Student: The target is a uracil phosphoribosyltransferase homolog from Eumetazoa: MPCHNQQLNNNSESPEHAAKHVRFAQSSAAAAETCQNDAEQPEYQTTSEIHQQIGPQLKLLPLNDQIRELQTIIRDKTTSRGDFVFCADRLIRLVVEEGLNQLPYSECTVTTPTGHKYEGVKFEKGNCGVSIMRSGEAMEQGLRDCCRSIRIGKILIQSDEETQKAKVYYAKFPPDISRRKVLLMYPILSTGNTVIEAVRVLTEHGLQAKHIILLSLFSTPHGARSIVQEFPDITILTTEVHAVAPTHFGQRYFGTD
The starting design is an 85-residue minibinder: GEEDDEGLTGEERELRRLARRLGSDYLEAIVYIIKKLKREGKLSELIRFLRRQVEDVKYEPYSREDRERAIRLLRMIIERVKRMQ

Predicted starting complex, target first:
Amino acid sequence: MPCHNQQLNNNSESPEHAAKHVRFAQSSAAAAETCQNDAEQPEYQTTSEIHQQIGPQLKLLPLNDQIRELQTIIRDKTTSRGDFVFCADRLIRLVVEEGLNQLPYSECTVTTPTGHKYEGVKFEKGNCGVSIMRSGEAMEQGLRDCCRSIRIGKILIQSDEETQKAKVYYAKFPPDISRRKVLLMYPILSTGNTVIEAVRVLTEHGLQAKHIILLSLFSTPHGARSIVQEFPDITILTTEVHAVAPTHFGQRYFGTD
Amino acid sequence: GEEDDEGLTGEERELRRLARRLGSDYLEAIVYIIKKLKREGKLSELIRFLRRQVEDVKYEPYSREDRERAIRLLRMIIERVKRMQ
């Protein structure tokens, strides 16, 4: 039988329901979560709810049915590897494009081939990418497709099997990284520990967290919160915040025949 | 040999040649890490690190032949490092 809370949910006209936040997953801790039947599953998470859980540092791509389908295909165990890579590349590109919107541009005037002046904007020089190997390498091509000459640094972080702690084994950046704005690429945020170690290395090289834009595809609430708590000035851009992250992304993306 | 080759075994040099032929930043990073951990005397950590890479290299976008060659080289390097202990 329907839960009594269904009537209360349907009668809610709070401003949070007016927000254009379209998610399928239930939000945490709401009274609606006490209903065990899936009839009350459709939930939307507003920008206010995300900010409450994680902070304003986390930004979501505007969600639409195209993005929802890409997220679904990437999560679906029956998706072929070819379709997985194709759809992952599409989602990566959307995140990269939005990440570029977080960088500074300056005004400029150009002359068209027909001789007319056009007032526009120009991408400021000096930005770079940093990928966290190995899964972050999936995002490099998307970035290079938008910024052909961009420098991309690399960080290799792996858990030591004995200690189970994330350790930075390798880091290579432009020597002037401290003066740049950085698109840090890592597609799946689970615990956040890998990103925290990567950002720590970047800050040890003089880069301020306020100049880091983390590009990700999927994040858990816990992972995003942990990163923001450690680095309050960071920007995190992702497509979805969900308790279950597709942690086999690298295996599915990089497998070859 | 030369300063770049000091401390590298034949298998490690072969791995670096493979990395350069493939344009693999990942394999280049592995060669760097081998040199660094050997220089620091952290041989047990190096063995654990390399064992992890034997598994991880299976998911690199190389041909099957190149993945198998990288795995073989990594295993040979592991056995040599074990003998250094």
How does it sit?

Tutor: Every structure and outcome here comes from computation, not measurement. The binder mainly uses helices 2 and 3. Its Ala29, Tyr32, Ile33 and Phe49 cover a strand surface formed by the target's Leu156, Tyr169 and Tyr170. Around these, binder Asp25, Glu45 and Arg48 form salt bridges with target Lys154, Lys167 and Asp160/Glu162, respectively, while binder Asp56 and Glu60 pair with target Arg134. Each mutant is compared with the parent sequence, the best design so far.

Student: What do p.Phe49Ile and p.Ala70Val do together?

Tutor: The modelled interface deteriorates. Phe49 touches target Leu156 and Tyr169, whereas isoleucine keeps only Tyr169. Position 70, in helix 4, makes no lasting target contact either way. The shorter reach at 49 is a plausible cause, though this pair cannot establish it.

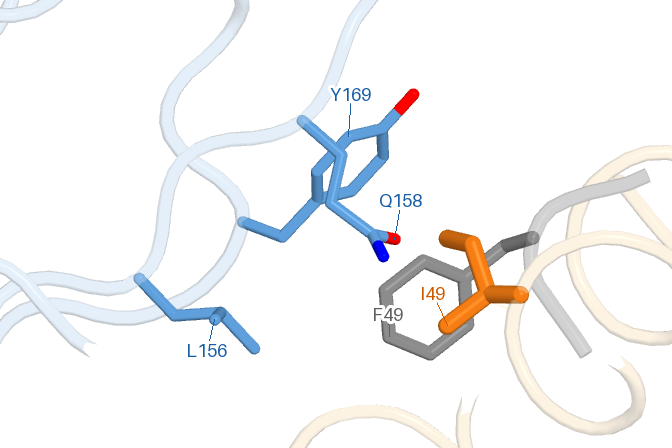
p.Phe49Ile near target Leu156, Gln158 and Tyr169, with the old side chain gray, the new one orange and target residues blue. Here and below, any dashes link polar atoms that lie close in one sampled model; only those that persist from model to model count as bonds in the text.

Student: And p.Phe49Ile with p.Gln53Arg?

Tutor: Predicted affinity falls sharply. In the parent, Phe49 supplies hydrophobic contact and Gln53 hydrogen-bonds to target Gln158. The mutant cannot be placed reliably, so its contacts are unknown.

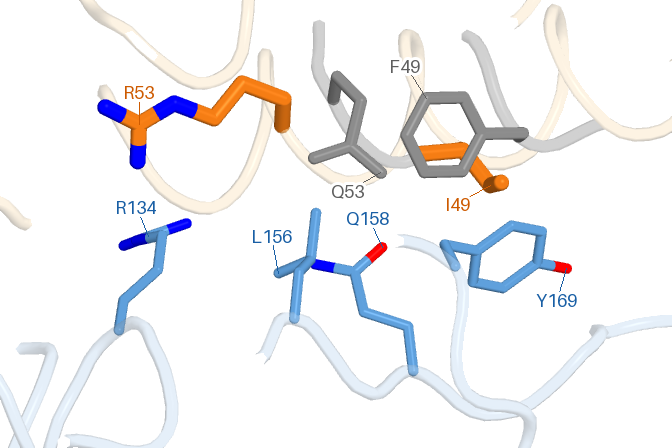
p.Phe49Ile and p.Gln53Arg, laid onto the parent's pose, near target Arg134, Leu156, Gln158 and Tyr169.

Student: What about p.Glu45Asp with p.Arg67Met?

Tutor: The modelled interface deteriorates greatly, leaving no trustworthy pose. Glu45 in helix 3 normally pairs with target Lys167, while Arg67 in helix 4 only grazes target Thr256. Aspartate keeps the charge with less reach, but either mutation could be responsible.

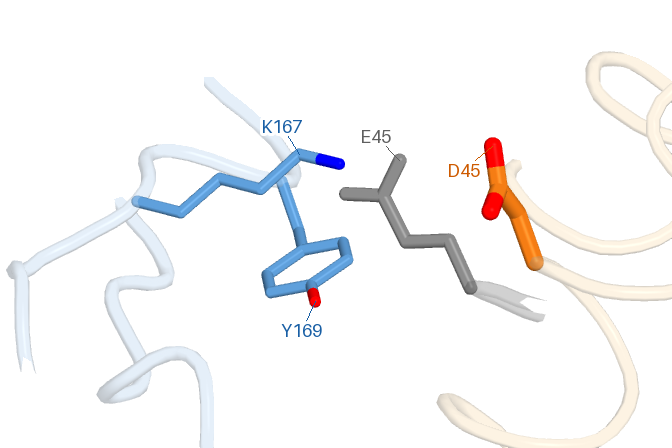
p.Glu45Asp near target Lys167 and Tyr169.

Student: What does p.Gln53Arg do alone?

Tutor: Predicted affinity falls, and the placement is again uncertain. A long, charged arginine may fit poorly where neutral glutamine bonds to target Gln158.

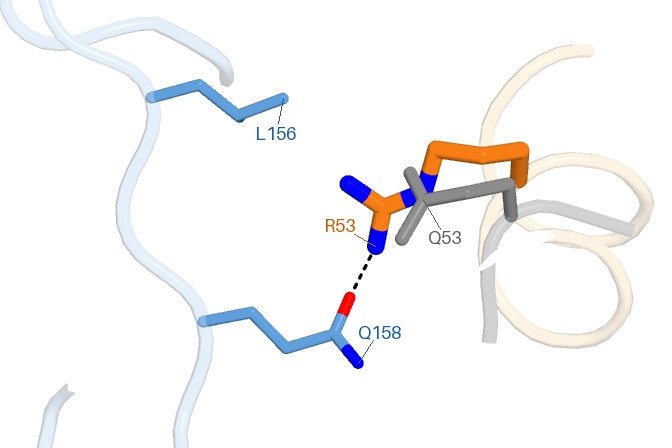
p.Gln53Arg near target Leu156 and Gln158.

Student: How does p.Ile33Thr fare?

Tutor: The modelled interface improves, making this the parent sequence. Ile33 lies against target Tyr169 and Tyr170. The smaller threonine gives up Tyr170, stays against Tyr169 and hydrogen-bonds to its backbone. Either size or polarity might suit this strand. Elsewhere, binder Arg67 settles against target Thr256.

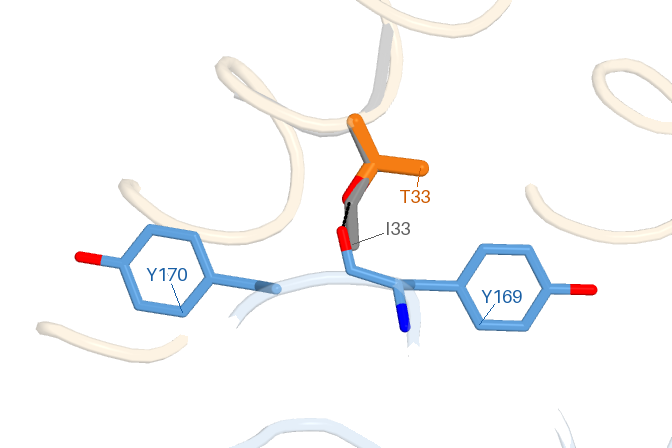
p.Ile33Thr near target Tyr169 and Tyr170, with the old binder laid onto the new pose.

Student: And p.Phe49Ile by itself on this parent?

Tutor: Predicted affinity drops steeply, and no dependable pose emerges. This isolates the mutation. I infer that branched isoleucine cannot replace a flat ring spanning target Leu156 and Tyr169.

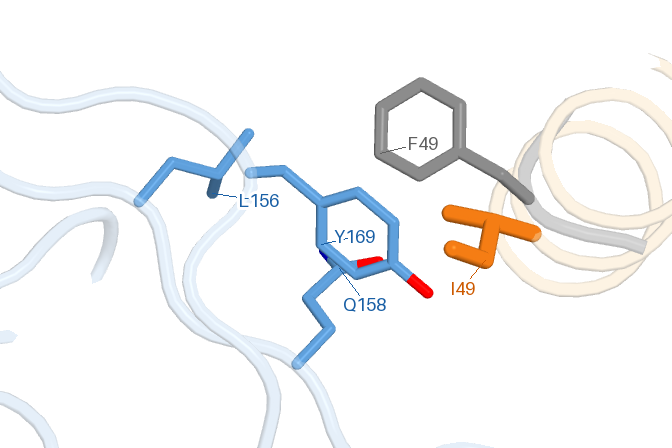
p.Phe49Ile, laid onto the parent's pose, near target Leu156, Gln158 and Tyr169.

Student: What happens with p.Glu55Lys and p.Glu60Met?

Tutor: Predicted affinity rises, and both enter the parent sequence. In helix 3, Glu55 has no persistent target contact, while lysine brushes target Glu161. In the following loop, methionine loses Glu60's salt bridge but still rests against target Arg134, and binder Asp56 regains a backbone hydrogen bond with that arginine. Removing acidic side chains may suit a target surface carrying Glu137 and Glu161, but neither mutation can be credited separately.

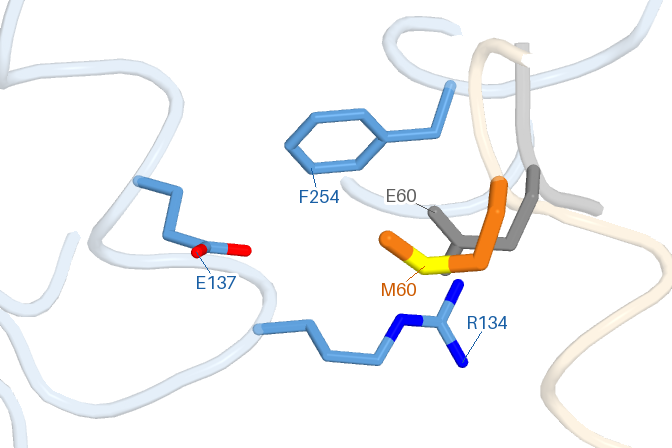
p.Glu60Met near target Arg134, Glu137 and Phe254.

Student: What about p.Thr33Val?

Tutor: The modelled interface holds about level, so Thr33 stays. Valine has a similar shape and still touches target Tyr169, but cannot make the hydroxyl's hydrogen bond. Threonine's advantage over isoleucine therefore probably owes more to size than to that bond.

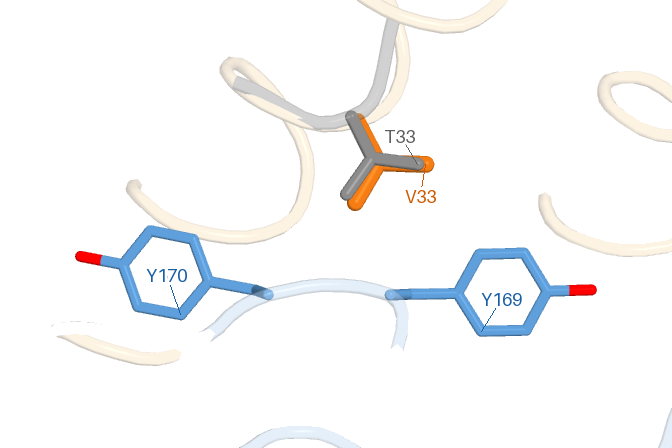
p.Thr33Val near target Tyr169 and Tyr170.

Student: And p.Lys42Arg together with p.Arg67Ile?

Tutor: The modelled interface improves, and both are carried forward. Loop position 42 remains a positive charge near target Lys167, and Ile67 gives up Arg67's contact with target Thr256, so the local contacts offer little explanation. Elsewhere, binder Met60 leaves target Arg134, while binder Tyr59 gains contact with target Phe254 and Gly255, which may help.

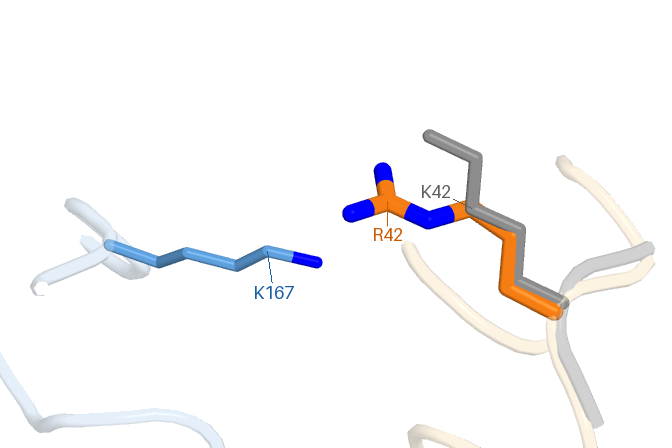
p.Lys42Arg near target Lys167.

Student: How does p.Ala29Leu turn out?

Tutor: Predicted affinity falls a long way. Both side chains touch target Met133, Leu156 and Tyr170, but with leucine, binder Thr33 loses its bond to the target backbone. Alanine probably fills the available space already, so extra bulk may push helix 2 out of position.

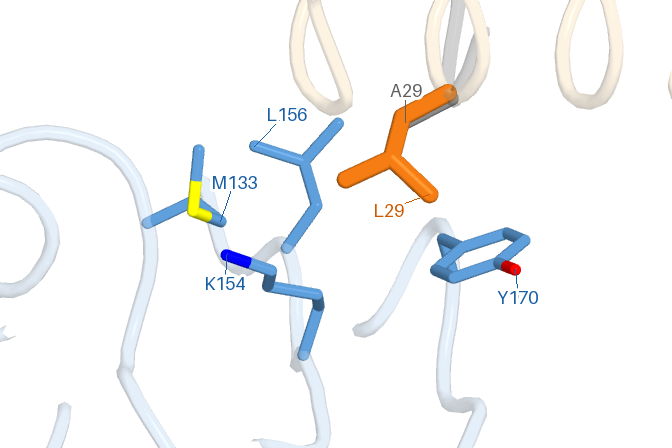
p.Ala29Leu near target Met133, Lys154, Leu156 and Tyr170.

Student: What does p.Glu45Leu do?

Tutor: Predicted affinity is essentially unchanged, and Glu45 is retained. Glutamate pairs with target Lys167 and hydrogen-bonds to Tyr169, but also lies near the like-charged Asp160. Leucine simply nestles against Lys167 and Tyr169. Nonpolar contact and relief from repulsion may offset the lost bonds.

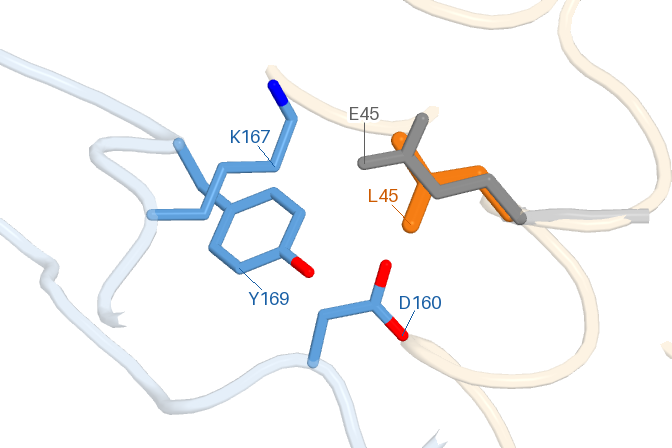
p.Glu45Leu near target Asp160, Lys167 and Tyr169.

Student: And p.Leu37Phe?

Tutor: The modelled interface deteriorates. Leu37 in helix 2 touches target Tyr169, as does phenylalanine, but binder Glu45 loses its hydrogen bond to that tyrosine. The larger ring may disturb the fit around it.

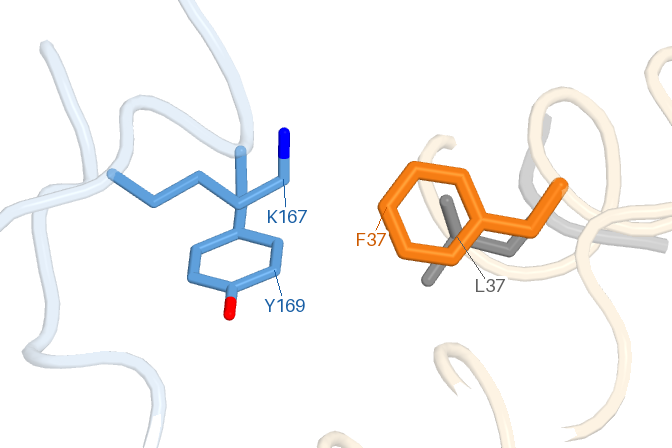
p.Leu37Phe near target Lys167 and Tyr169.

Student: What comes of p.Thr33Ser with p.Arg48Lys?

Tutor: There is a large fall in predicted affinity. Serine keeps the backbone hydrogen bond to target Tyr169 but, lacking threonine's methyl group, no longer packs against it. Arg48's broad charged group reaches target Asp160 and Glu162, whereas lysine pairs only with Glu162. Either loss could matter.

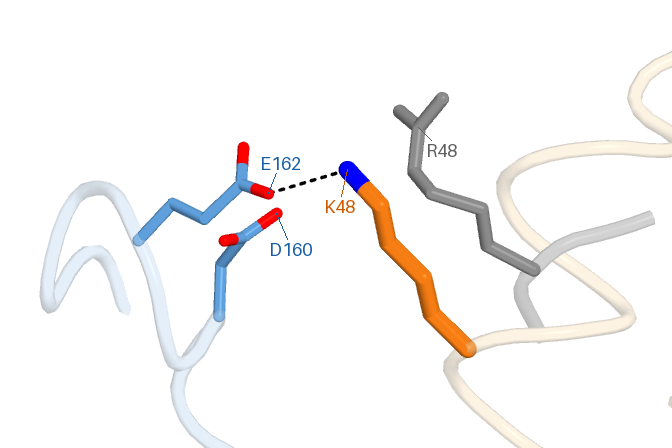
p.Arg48Lys near target Asp160 and Glu162.

Student: What about p.Leu37Gly and p.Arg42Glu?

Tutor: The modelled interface deteriorates severely, and the binder shifts. Glycine loses leucine's contact with target Tyr169 and may loosen the helix. Glu42 removes the like charge beside target Lys167 but hardly reaches it, so any electrostatic benefit fails to rescue the pair.

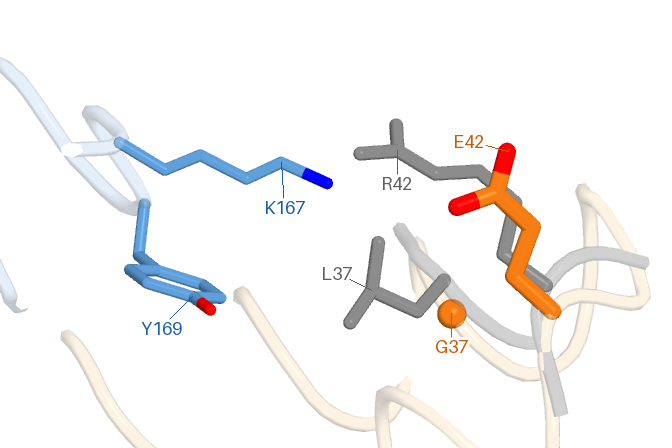
p.Arg42Glu and p.Leu37Gly near target Lys167 and Tyr169.

Student: And p.Tyr26Met with p.Leu37Ile?

Tutor: Down goes the predicted affinity. In helix 2, Tyr26 rests against target Arg134; methionine also reaches Met133 and Leu156. Isoleucine at 37 keeps leucine's contact with target Tyr169. However, binder Ala29, Asp56 and Tyr59 lose contacts with target Leu156, Gln158 and Phe254, respectively. Local gains may come at the expense of the wider fit, though the two mutations' effects cannot be separated.

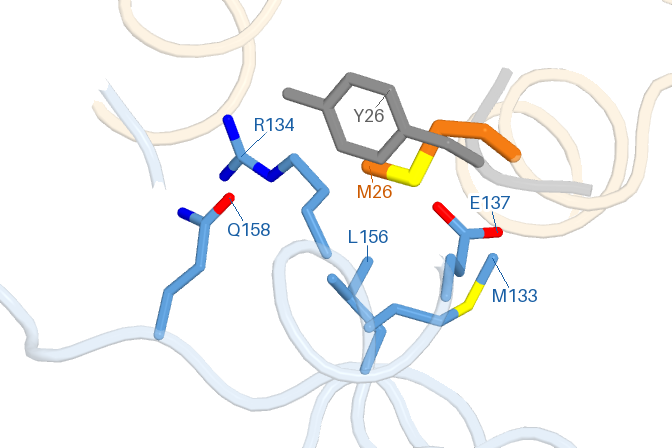
p.Tyr26Met near target Met133, Arg134, Glu137, Leu156 and Gln158.

Student: How does p.Phe49Ile combine with p.Lys58Thr?

Tutor: The modelled interface deteriorates badly. Relative to phenylalanine, Ile49 keeps target Tyr169 but trades Leu156 for Gln158. Threonine loses Lys58's faint contact with target Thr256, and binder Thr33 and Asp56 lose hydrogen bonds. Since p.Phe49Ile is damaging alone, it is the likelier cause.

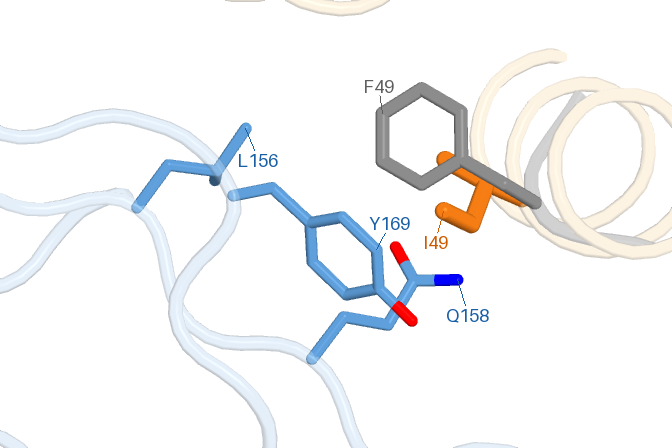
p.Phe49Ile near target Leu156, Gln158 and Tyr169.

Student: Which design comes out best overall?

Tutor: The one carrying p.Ile33Thr, p.Lys42Arg, p.Glu55Lys, p.Glu60Met and p.Arg67Ile. Its predicted affinity is far above the start's, and its interface is modelled with confidence: GEEDDEGLTGEERELRRLARRLGSDYLEAIVYTIKKLKREGRLSELIRFLRRQVKDVKYMPYSREDIERAIRLLRMIIERVKRMQ

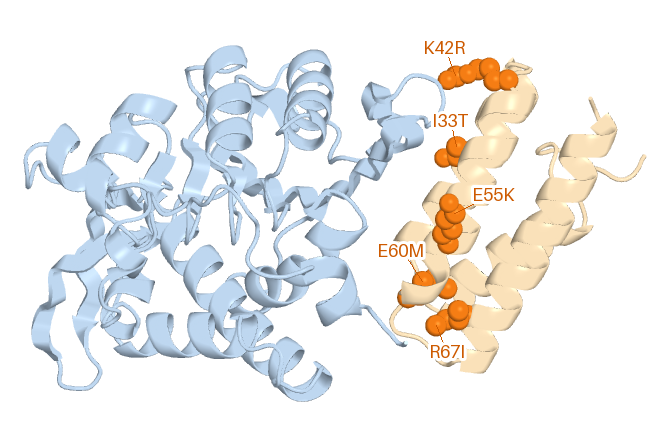
The final complex, with the target pale blue, the binder pale orange and side chains that differ from the start as orange spheres.

Student: So what does this target want from a binder?

Tutor: The predictions favor a close fit around target Leu156, Tyr169 and Tyr170: a small alanine at binder position 29, threonine or valine at 33, leucine at 37 and an aromatic phenylalanine at 49. They favor glutamine at 53 facing target Gln158, and accept glutamate or leucine at 45. With less certainty, because the evidence comes from paired mutations, they support Arg48 facing target Asp160 and Glu162, Tyr26 against target Arg134, and the Lys55/Met60 and Arg42/Ile67 combinations. Binder Asp25, Tyr32, Arg52, Asp56 and Tyr59 also line the interface, but their alternatives are untested. The predictions disfavor extra bulk at 29 or 37, isoleucine at 49 and arginine at 53.